# A nanobody against a DUF7768 domain, side chain by side chain

A tryptophan, the second of an adjacent pair, marked one end of our site on the target, a DUF7768 domain-containing protein from Bacillota. From there the site ran along a helix and onto a strand.

The target was: MGLKKVYIVHPLRGDIHNNEQKIARVCRDIADNRPDILPLSPVLAFDFFDPDTEPVEAMQYCLELLACTDEVWVYNQWWKSEGCQAEICFAGCRGIPIRFMGPGMGSGE

The starting nanobody was: EVQLVESGGRLVRTGGSLRLSCAASGFISGIELTGWFRQAPGKEREVVAAISSRDGSAWHADFVKGRFTISRDNAKNTVYLQMNSLKPEDTAVYYCAALMRTPDGGWYFYWGQGTQVTVSS

Predicted complex (target, then binder):
């Protein structure tokens, strides 16, 4: 068995530049502290899509990536993000385990 | 625990309208997100729409955008799916599900039993 593949759900739109930096930090922290986990961020992987003009195309790729993962980890103010809502619901629909990470929640680990 | 009961599914003609309801009871204070899902015969279950309990932010799948609208009535603890311009391909069992935060800090989806929507030619 290889690394546990974890899909990273994090808000993007509303403050794209800051959110991309937060996402990169989340992934870096996982790489540094959990060498058993492969963090898979659709935001970092698919940054060639314009999040304002190509949200449908980006979401299609995001959900294909999500379907390939072992677990989903959810960060920040996800409830304000339509994209995060969709990703969480798809994970629930497919029975992929979901963890909520970040401030004010138990990290789970 | 939370219980979810869907209602409103029935036979309608192409082009018709229907409103589905998802009534929640039990420990409903933990619900963070409610979604509508559907499963047609021979197909995988798919996400139709979702709505946040916190601020009412909502998402709709592209295949229903402009035709279906998710909404909620906080006083009744009920989430609705207004379905307009129905097509035969909308025929499916429709489920609601709620994402809940449990007292132990866990997060779980709780599912209703489903309601059948049939759209005839």
């Amino acid at each position: 068995m290889g690394l546990k593949k974890v899909y990273i759900v994090h808000p993007l739109r509303g403050d794209i530049h800051n959110n991309e930096q937060k996402i990169a930090r989340v992934c870096r922290d996982i790489a540094d502290n959990r060498p058993d986990i492969l963090p898979l961020s659709p935001v970092l992987a698919f940054d060639f899509f314009d999040p304002d003009t190509e949200p449908v195309e980006a979401m299609q790729y995001c959900l294909e990536l999500l379907a390939c993962t072992d677990e989903v980890w959810v960060y920040n103010q996800w409830w304000k993000s339509e994209g995060c809502q969709a990703e969480i619901c798809f994970a629930g629909c497919r029975g992929i385990p979901i963890r909520f990470m970040g401030p004010g929640m138990g990290s789970g680990e | 625990e939370v219980q979810l009961v869907e209602s409103g599914g029935r036979l309608v003609r192409t082009g018709g309208s229907l409103r589905l309801s998802c009534a929640a009871s039990g420990f409903i204070s933990g619900i963070e997100l409610t979604g509508w899902f559907r499963q047609a015969p021979g197909k995988e279950r798919e996400v139709v729409a979702a709505i946040s309990s916190r601020d009412g932010s909502a998402w709709h799948a592209d295949f229903v955008k402009g035709r279906f609208t998710i909404s909620r009535d906080n006083a009744k603890n009920t989430v609705y799916l207004q379905m307009n311009s129905l097509k035969p391909e909308d025929t499916a069992v429709y489920y609601c599900a709620a994402l809940m935060r449990t007292p132990d800090g866990g997060w779980y989806f709780y599912w209703g039993q489903g309601t059948q929507v049939t759209v005839s030619s």

Numbering ran sequentially along each chain. The nanobody's CDR1 and CDR2 met the target's Trp78, Trp79 and the helix beyond, its framework covered target Cys89 and Cys93, and CDR3 reached target Ile98 and Phe100.

Every structure and outcome here came from computation rather than measurement. Each design made substitutions in the parent, the best nanobody so far.

## Design 1

Versus the parent, serine 52 to alanine with alanine 58 to threonine was predicted to bind better, and both were carried forward. Ala52 settled against target Trp79, which serine had only grazed, while position 58 stayed peripheral. Binder Trp107 also gained a backbone hydrogen bond with target Ile98. Neither substitution could be credited alone.

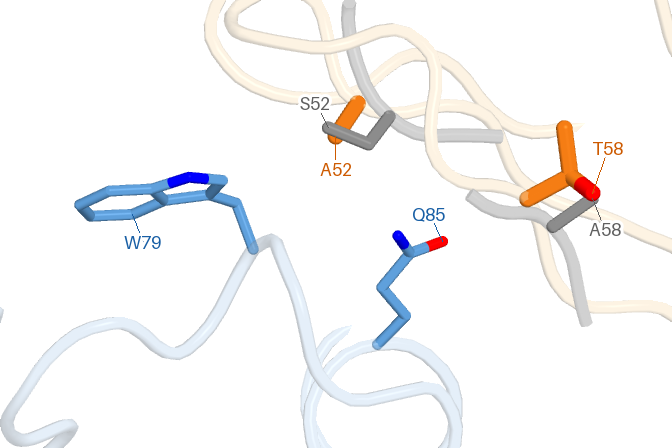
Serine 52 to alanine and alanine 58 to threonine, old side chains gray and new orange, with target Trp79 and Gln85 blue. The close-ups each come from a single predicted structure, whose polar contacts are dashed; some don't hold up in repeat predictions, and the text doesn't count them.

## Design 2

After threonine 58 to alanine and glycine 105 to asparagine, predicted binding deteriorated sharply. Thr58 had only brushed target Glu82 and Gln85, and Gly105 had no lasting partner, so contacts did not explain why the nanobody could no longer be placed reliably.

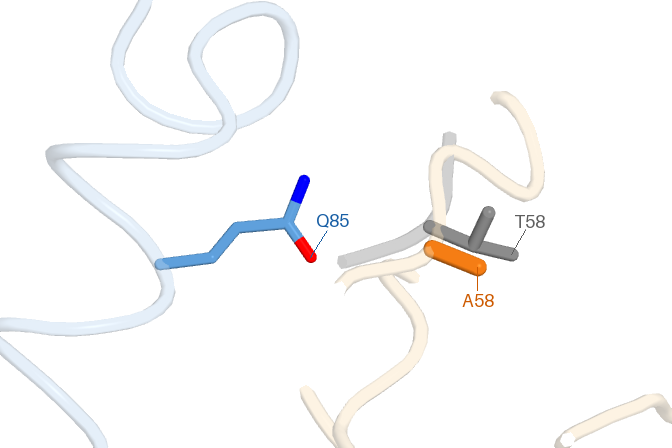
Threonine 58 to alanine, beside target Gln85.

## Design 3

The consequence of arginine 54 to phenylalanine with leucine 99 to phenylalanine was greatly weakened predicted binding. Arg54 had rested on target Trp79, and Leu99 on target Phe100. Either new ring may have fitted poorly, but no trustworthy complex emerged.

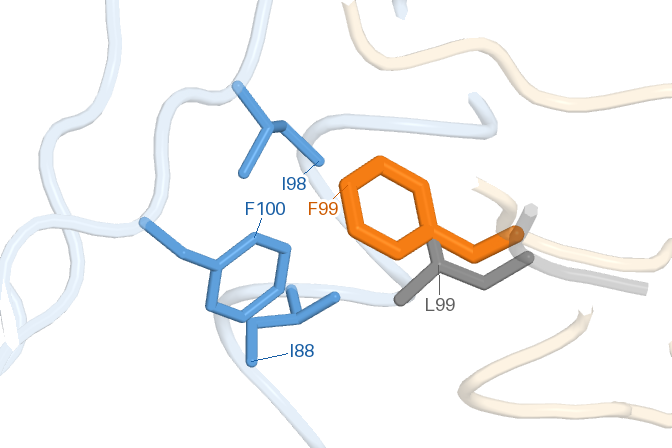
Leucine 99 to phenylalanine, near target Ile88, Ile98 and Phe100.

## Design 4

Following leucine 33 to phenylalanine and threonine 58 to alanine, the nanobody was expected to bind far more weakly, and its placement was uncertain. Leu33 had nestled among target Trp78, Gln85 and Ile88, perhaps too snugly for a ring, although losing Thr58 could also have mattered.

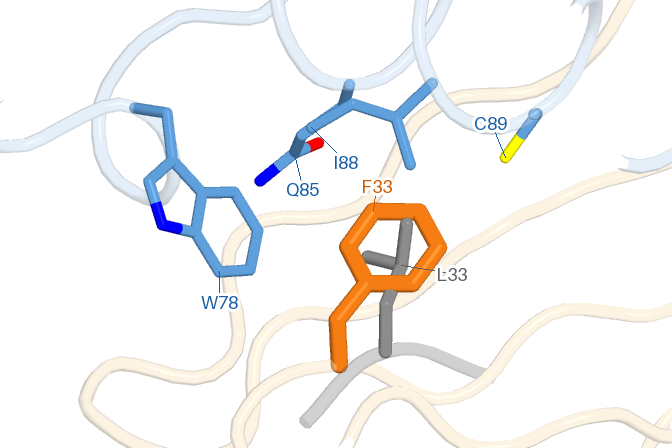
Leucine 33 to phenylalanine, among target Trp78, Gln85, Ile88 and Cys89.

## Design 5

The alanine 52 to phenylalanine variant was dropped, with much worse predicted binding and no dependable arrangement. Alanine's methyl group had already reached target Trp79, so there was probably no room for a ring.

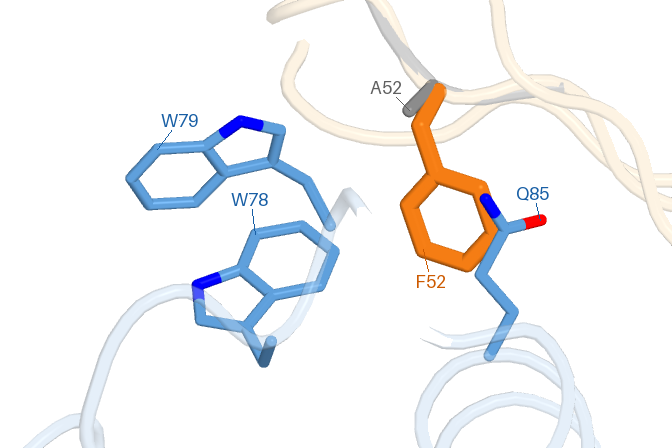
Alanine 52 to phenylalanine, laid onto the parent's pose, with target Trp78, Trp79 and Gln85.

## Design 6

For threonine 58 to glutamine, computed affinity hardly departed from that of the parent, which was retained. Both residues merely skimmed target Glu82 and Gln85. Binder Trp107 lost its hydrogen bond and packing with target Ile98, suggesting that these were not decisive.

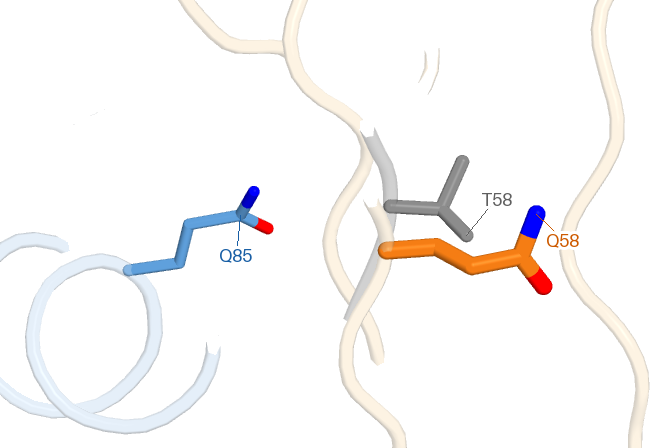
Threonine 58 to glutamine, beside target Gln85.

## Design 7

Compared with the parent, glycine 106 to leucine was predicted to bind better, and it was kept. Glycine had scarcely reached target Ile98, whereas leucine lay against target Pro97 and Arg99. A proline ring and an arginine's carbon stem both offer nonpolar surface, which leucine plausibly buried.

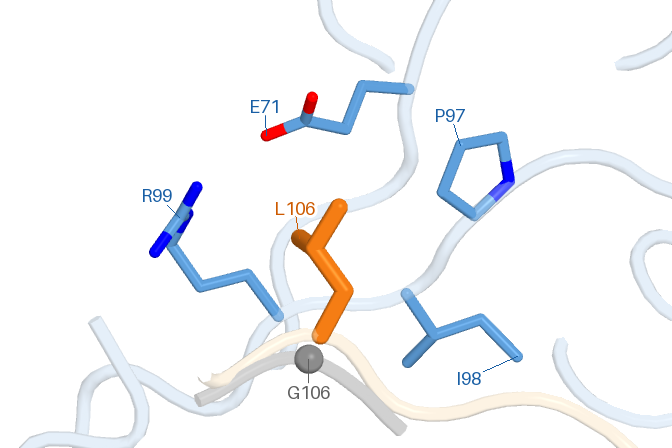
Glycine 106 to leucine, with target Glu71, Pro97, Ile98 and Arg99.

## Design 8

After tryptophan 59 to arginine and aspartate 104 to histidine, modelled binding fell steeply, leaving no credible complex. Trp59 had covered target Glu82, Gln85 and Ala86, while Asp104 had no persistent contact. That made the lost ring the likelier cause, though it was not tested alone.

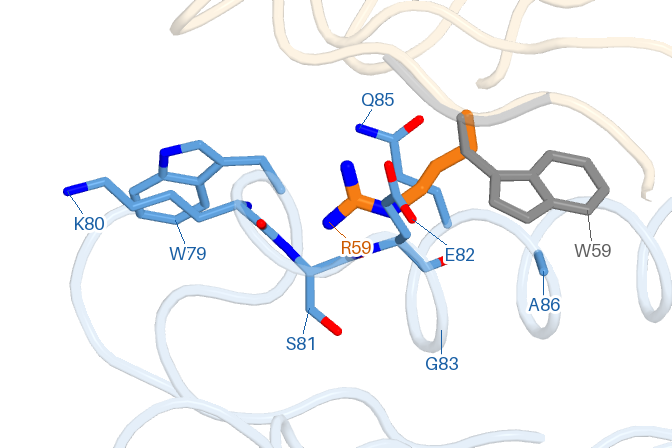
Tryptophan 59 to arginine, laid onto the parent's pose, near target Glu82, Gln85 and Ala86.

## Design 9

Alanine 52 to asparagine with glycine 105 to histidine greatly weakened predicted binding. Asn52 kept the packing against target Trp79 and added a hydrogen bond to its backbone, while position 105 remained marginal. However, binder Ser57 lost its hydrogen bond to target Gln85, and binder Leu33 left target Trp78. The new bond may have come at its neighbours' expense.

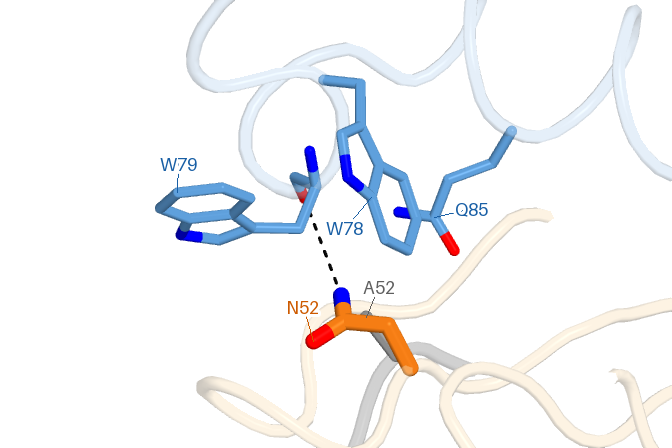
Alanine 52 to asparagine, with target Trp78, Trp79 and Gln85.

## Design 10

Following arginine 54 to valine, the nanobody was expected to bind more weakly. Valine still met target Trp79, but binder Asp55 no longer did. Arginine's long side chain may have helped the loop fit around that ring.

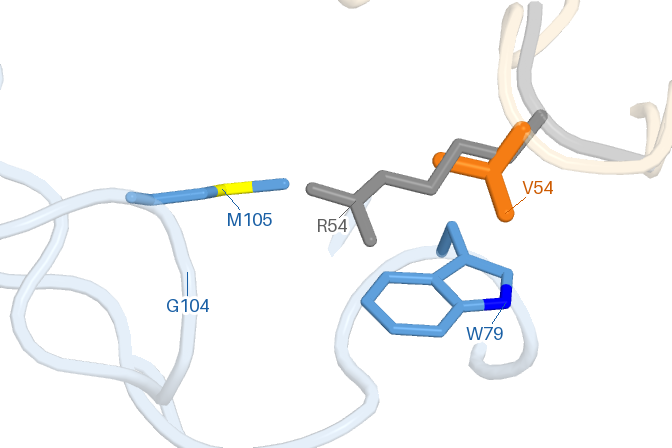
Arginine 54 to valine, near target Trp79, Gly104 and Met105.

## Design 11

The leucine 33 to isoleucine variant was discarded, with far worse computed binding. Isoleucine kept target Trp78 and Ile88 but lost Gln85. Since the two side chains are isomers, branching position seemed to matter more than size.

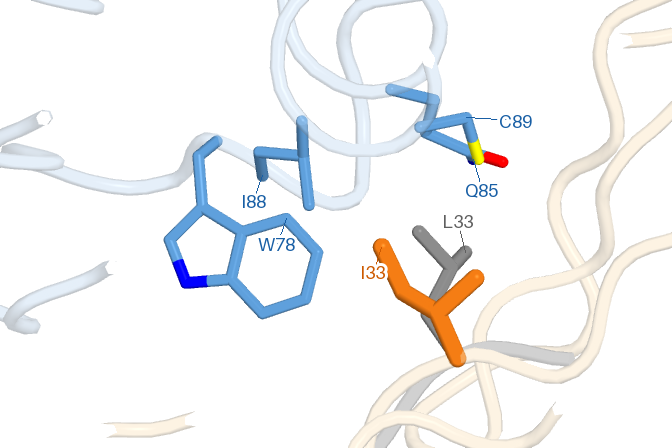
Leucine 33 to isoleucine, among target Trp78, Gln85, Ile88 and Cys89.

## Design 12

For phenylalanine 109 to methionine, predicted affinity showed a large decline from the parent. The ring had spanned target Ile88, Cys89 and Gly92, and methionine missed Ile88. Glycine leaves a shallow hollow on a helix, which a flat ring may have filled better.

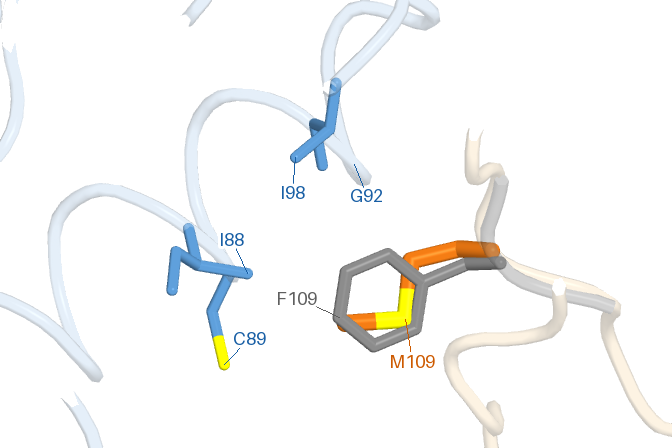
Phenylalanine 109 to methionine, with target Ile88, Cys89, Gly92 and Ile98.

## Design 13

Against the parent, tryptophan 59 to leucine with phenylalanine 109 to aspartate was predicted to bind far worse, without a reliable placement. Two rings left the target's helix at once, and aspartate's charge was probably ill suited to the nonpolar patch around target Ile88.

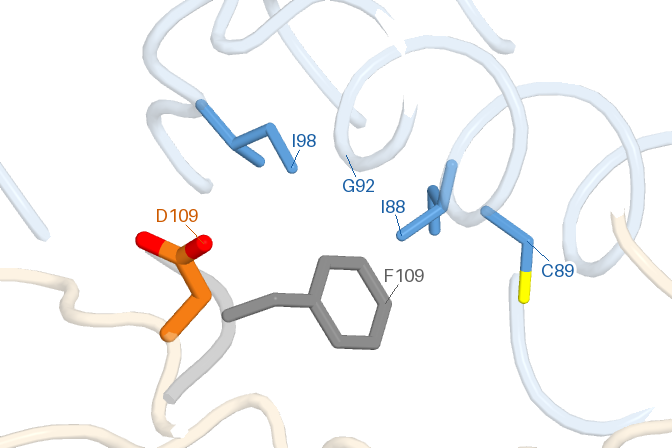
Phenylalanine 109 to aspartate, laid onto the parent's pose, with target Ile88, Cys89, Gly92 and Ile98.

## Design 14

After tyrosine 108 to arginine, predicted binding improved, and this design became the parent. Both side chains leaned on target Pro97 and no new partner appeared, so the contacts left the gain unexplained.

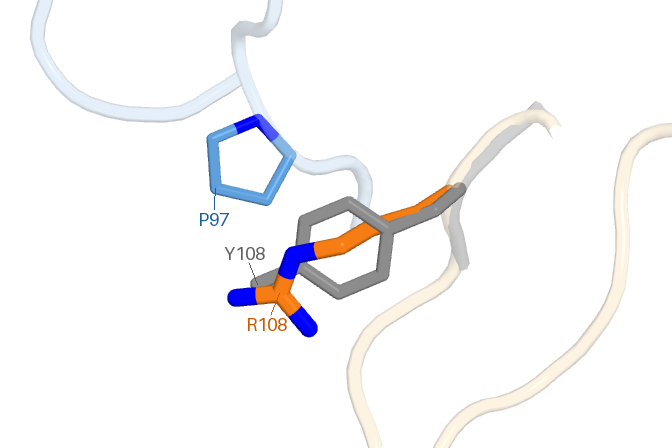
Tyrosine 108 to arginine, beside target Pro97.

## Design 15

The consequence of arginine 54 to glycine was weaker modelled binding. Position 54 lost its hold on target Trp79, as did binder Ala52. As with valine, shortening this side chain seemed to unsettle its neighbours.

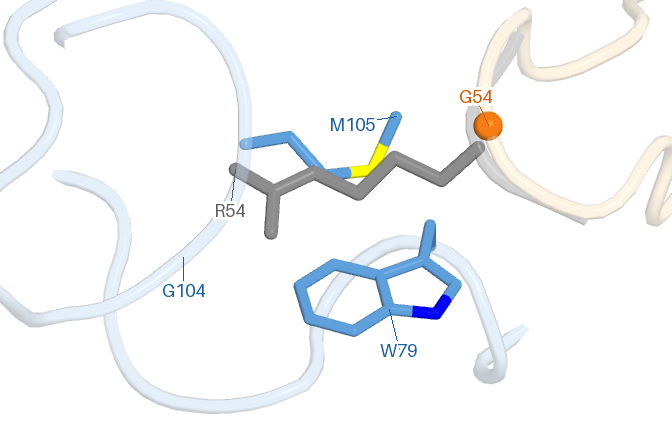
Arginine 54 to glycine, near target Trp79, Gly104 and Met105.

## Design 16

Following leucine 33 to phenylalanine and arginine 54 to serine, expected binding was far weaker, and no convincing complex formed. The original residues had rested against target Trp78 and Trp79 respectively. Both positions had already been sensitive to single substitutions, so either could have been responsible.

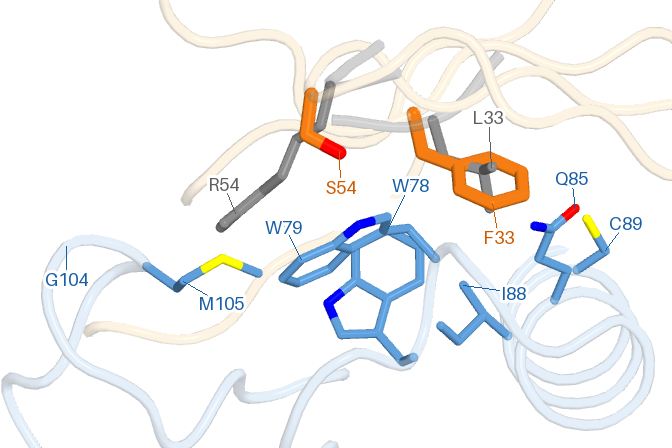
Leucine 33 to phenylalanine and arginine 54 to serine, near target Trp78, Trp79, Gln85 and Ile88.

## Design 17

The phenylalanine 109 to leucine variant was set aside, with much poorer predicted binding. Of target Ile88, Cys89 and Gly92, leucine retained only Gly92. Together with methionine, it suggested that hydrophobicity could not replace the ring's breadth.

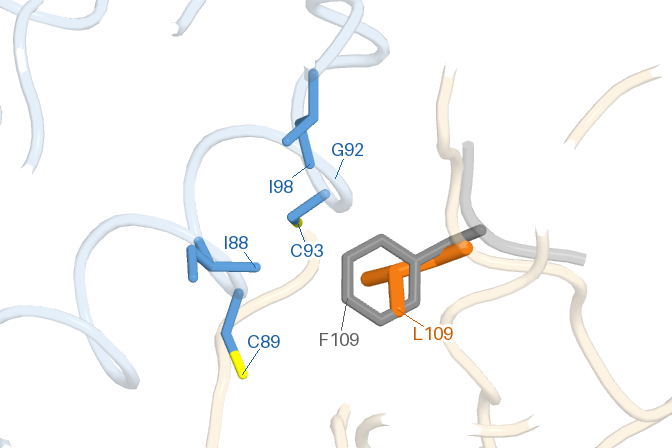
Phenylalanine 109 to leucine, near target Ile88, Cys89 and Gly92.

## What the target favored

Design 14 was the best overall, predicted to bind far better than the start. It carried serine 52 to alanine, alanine 58 to threonine, glycine 106 to leucine and tyrosine 108 to arginine.

Its sequence was: EVQLVESGGRLVRTGGSLRLSCAASGFISGIELTGWFRQAPGKEREVVAAIASRDGSTWHADFVKGRFTISRDNAKNTVYLQMNSLKPEDTAVYYCAALMRTPDGLWRFYWGQGTQVTVSS

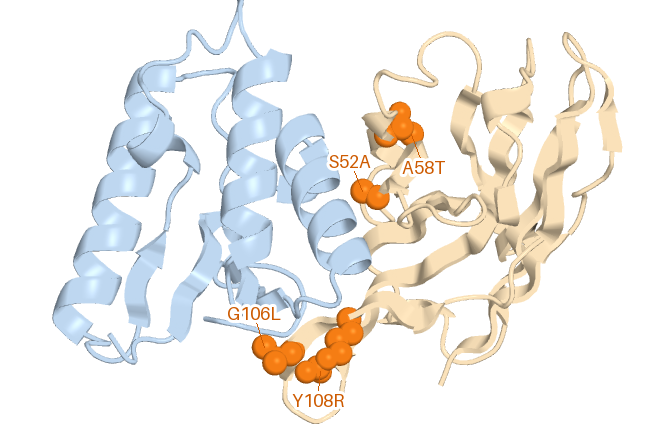
The final complex, target pale blue and nanobody pale orange, with side chains differing from the start as orange spheres.

The predictions favored closely fitted packing along the target's helix, from the binder's Leu33, Phe109 and probably Trp59, alongside framework Phe37 and Val47. Around target Trp79 they favored a small residue at binder position 52 and a long arginine at 54. By the target's strand, where binder Leu99 and Trp107 sat, they preferred leucine at 106 and arginine at 108. Position 58 accepted threonine or glutamine.

On the binder, the predictions argued against bulk at 52, short side chains at 54, altered branching at 33, and giving up the aromatic ring at 109.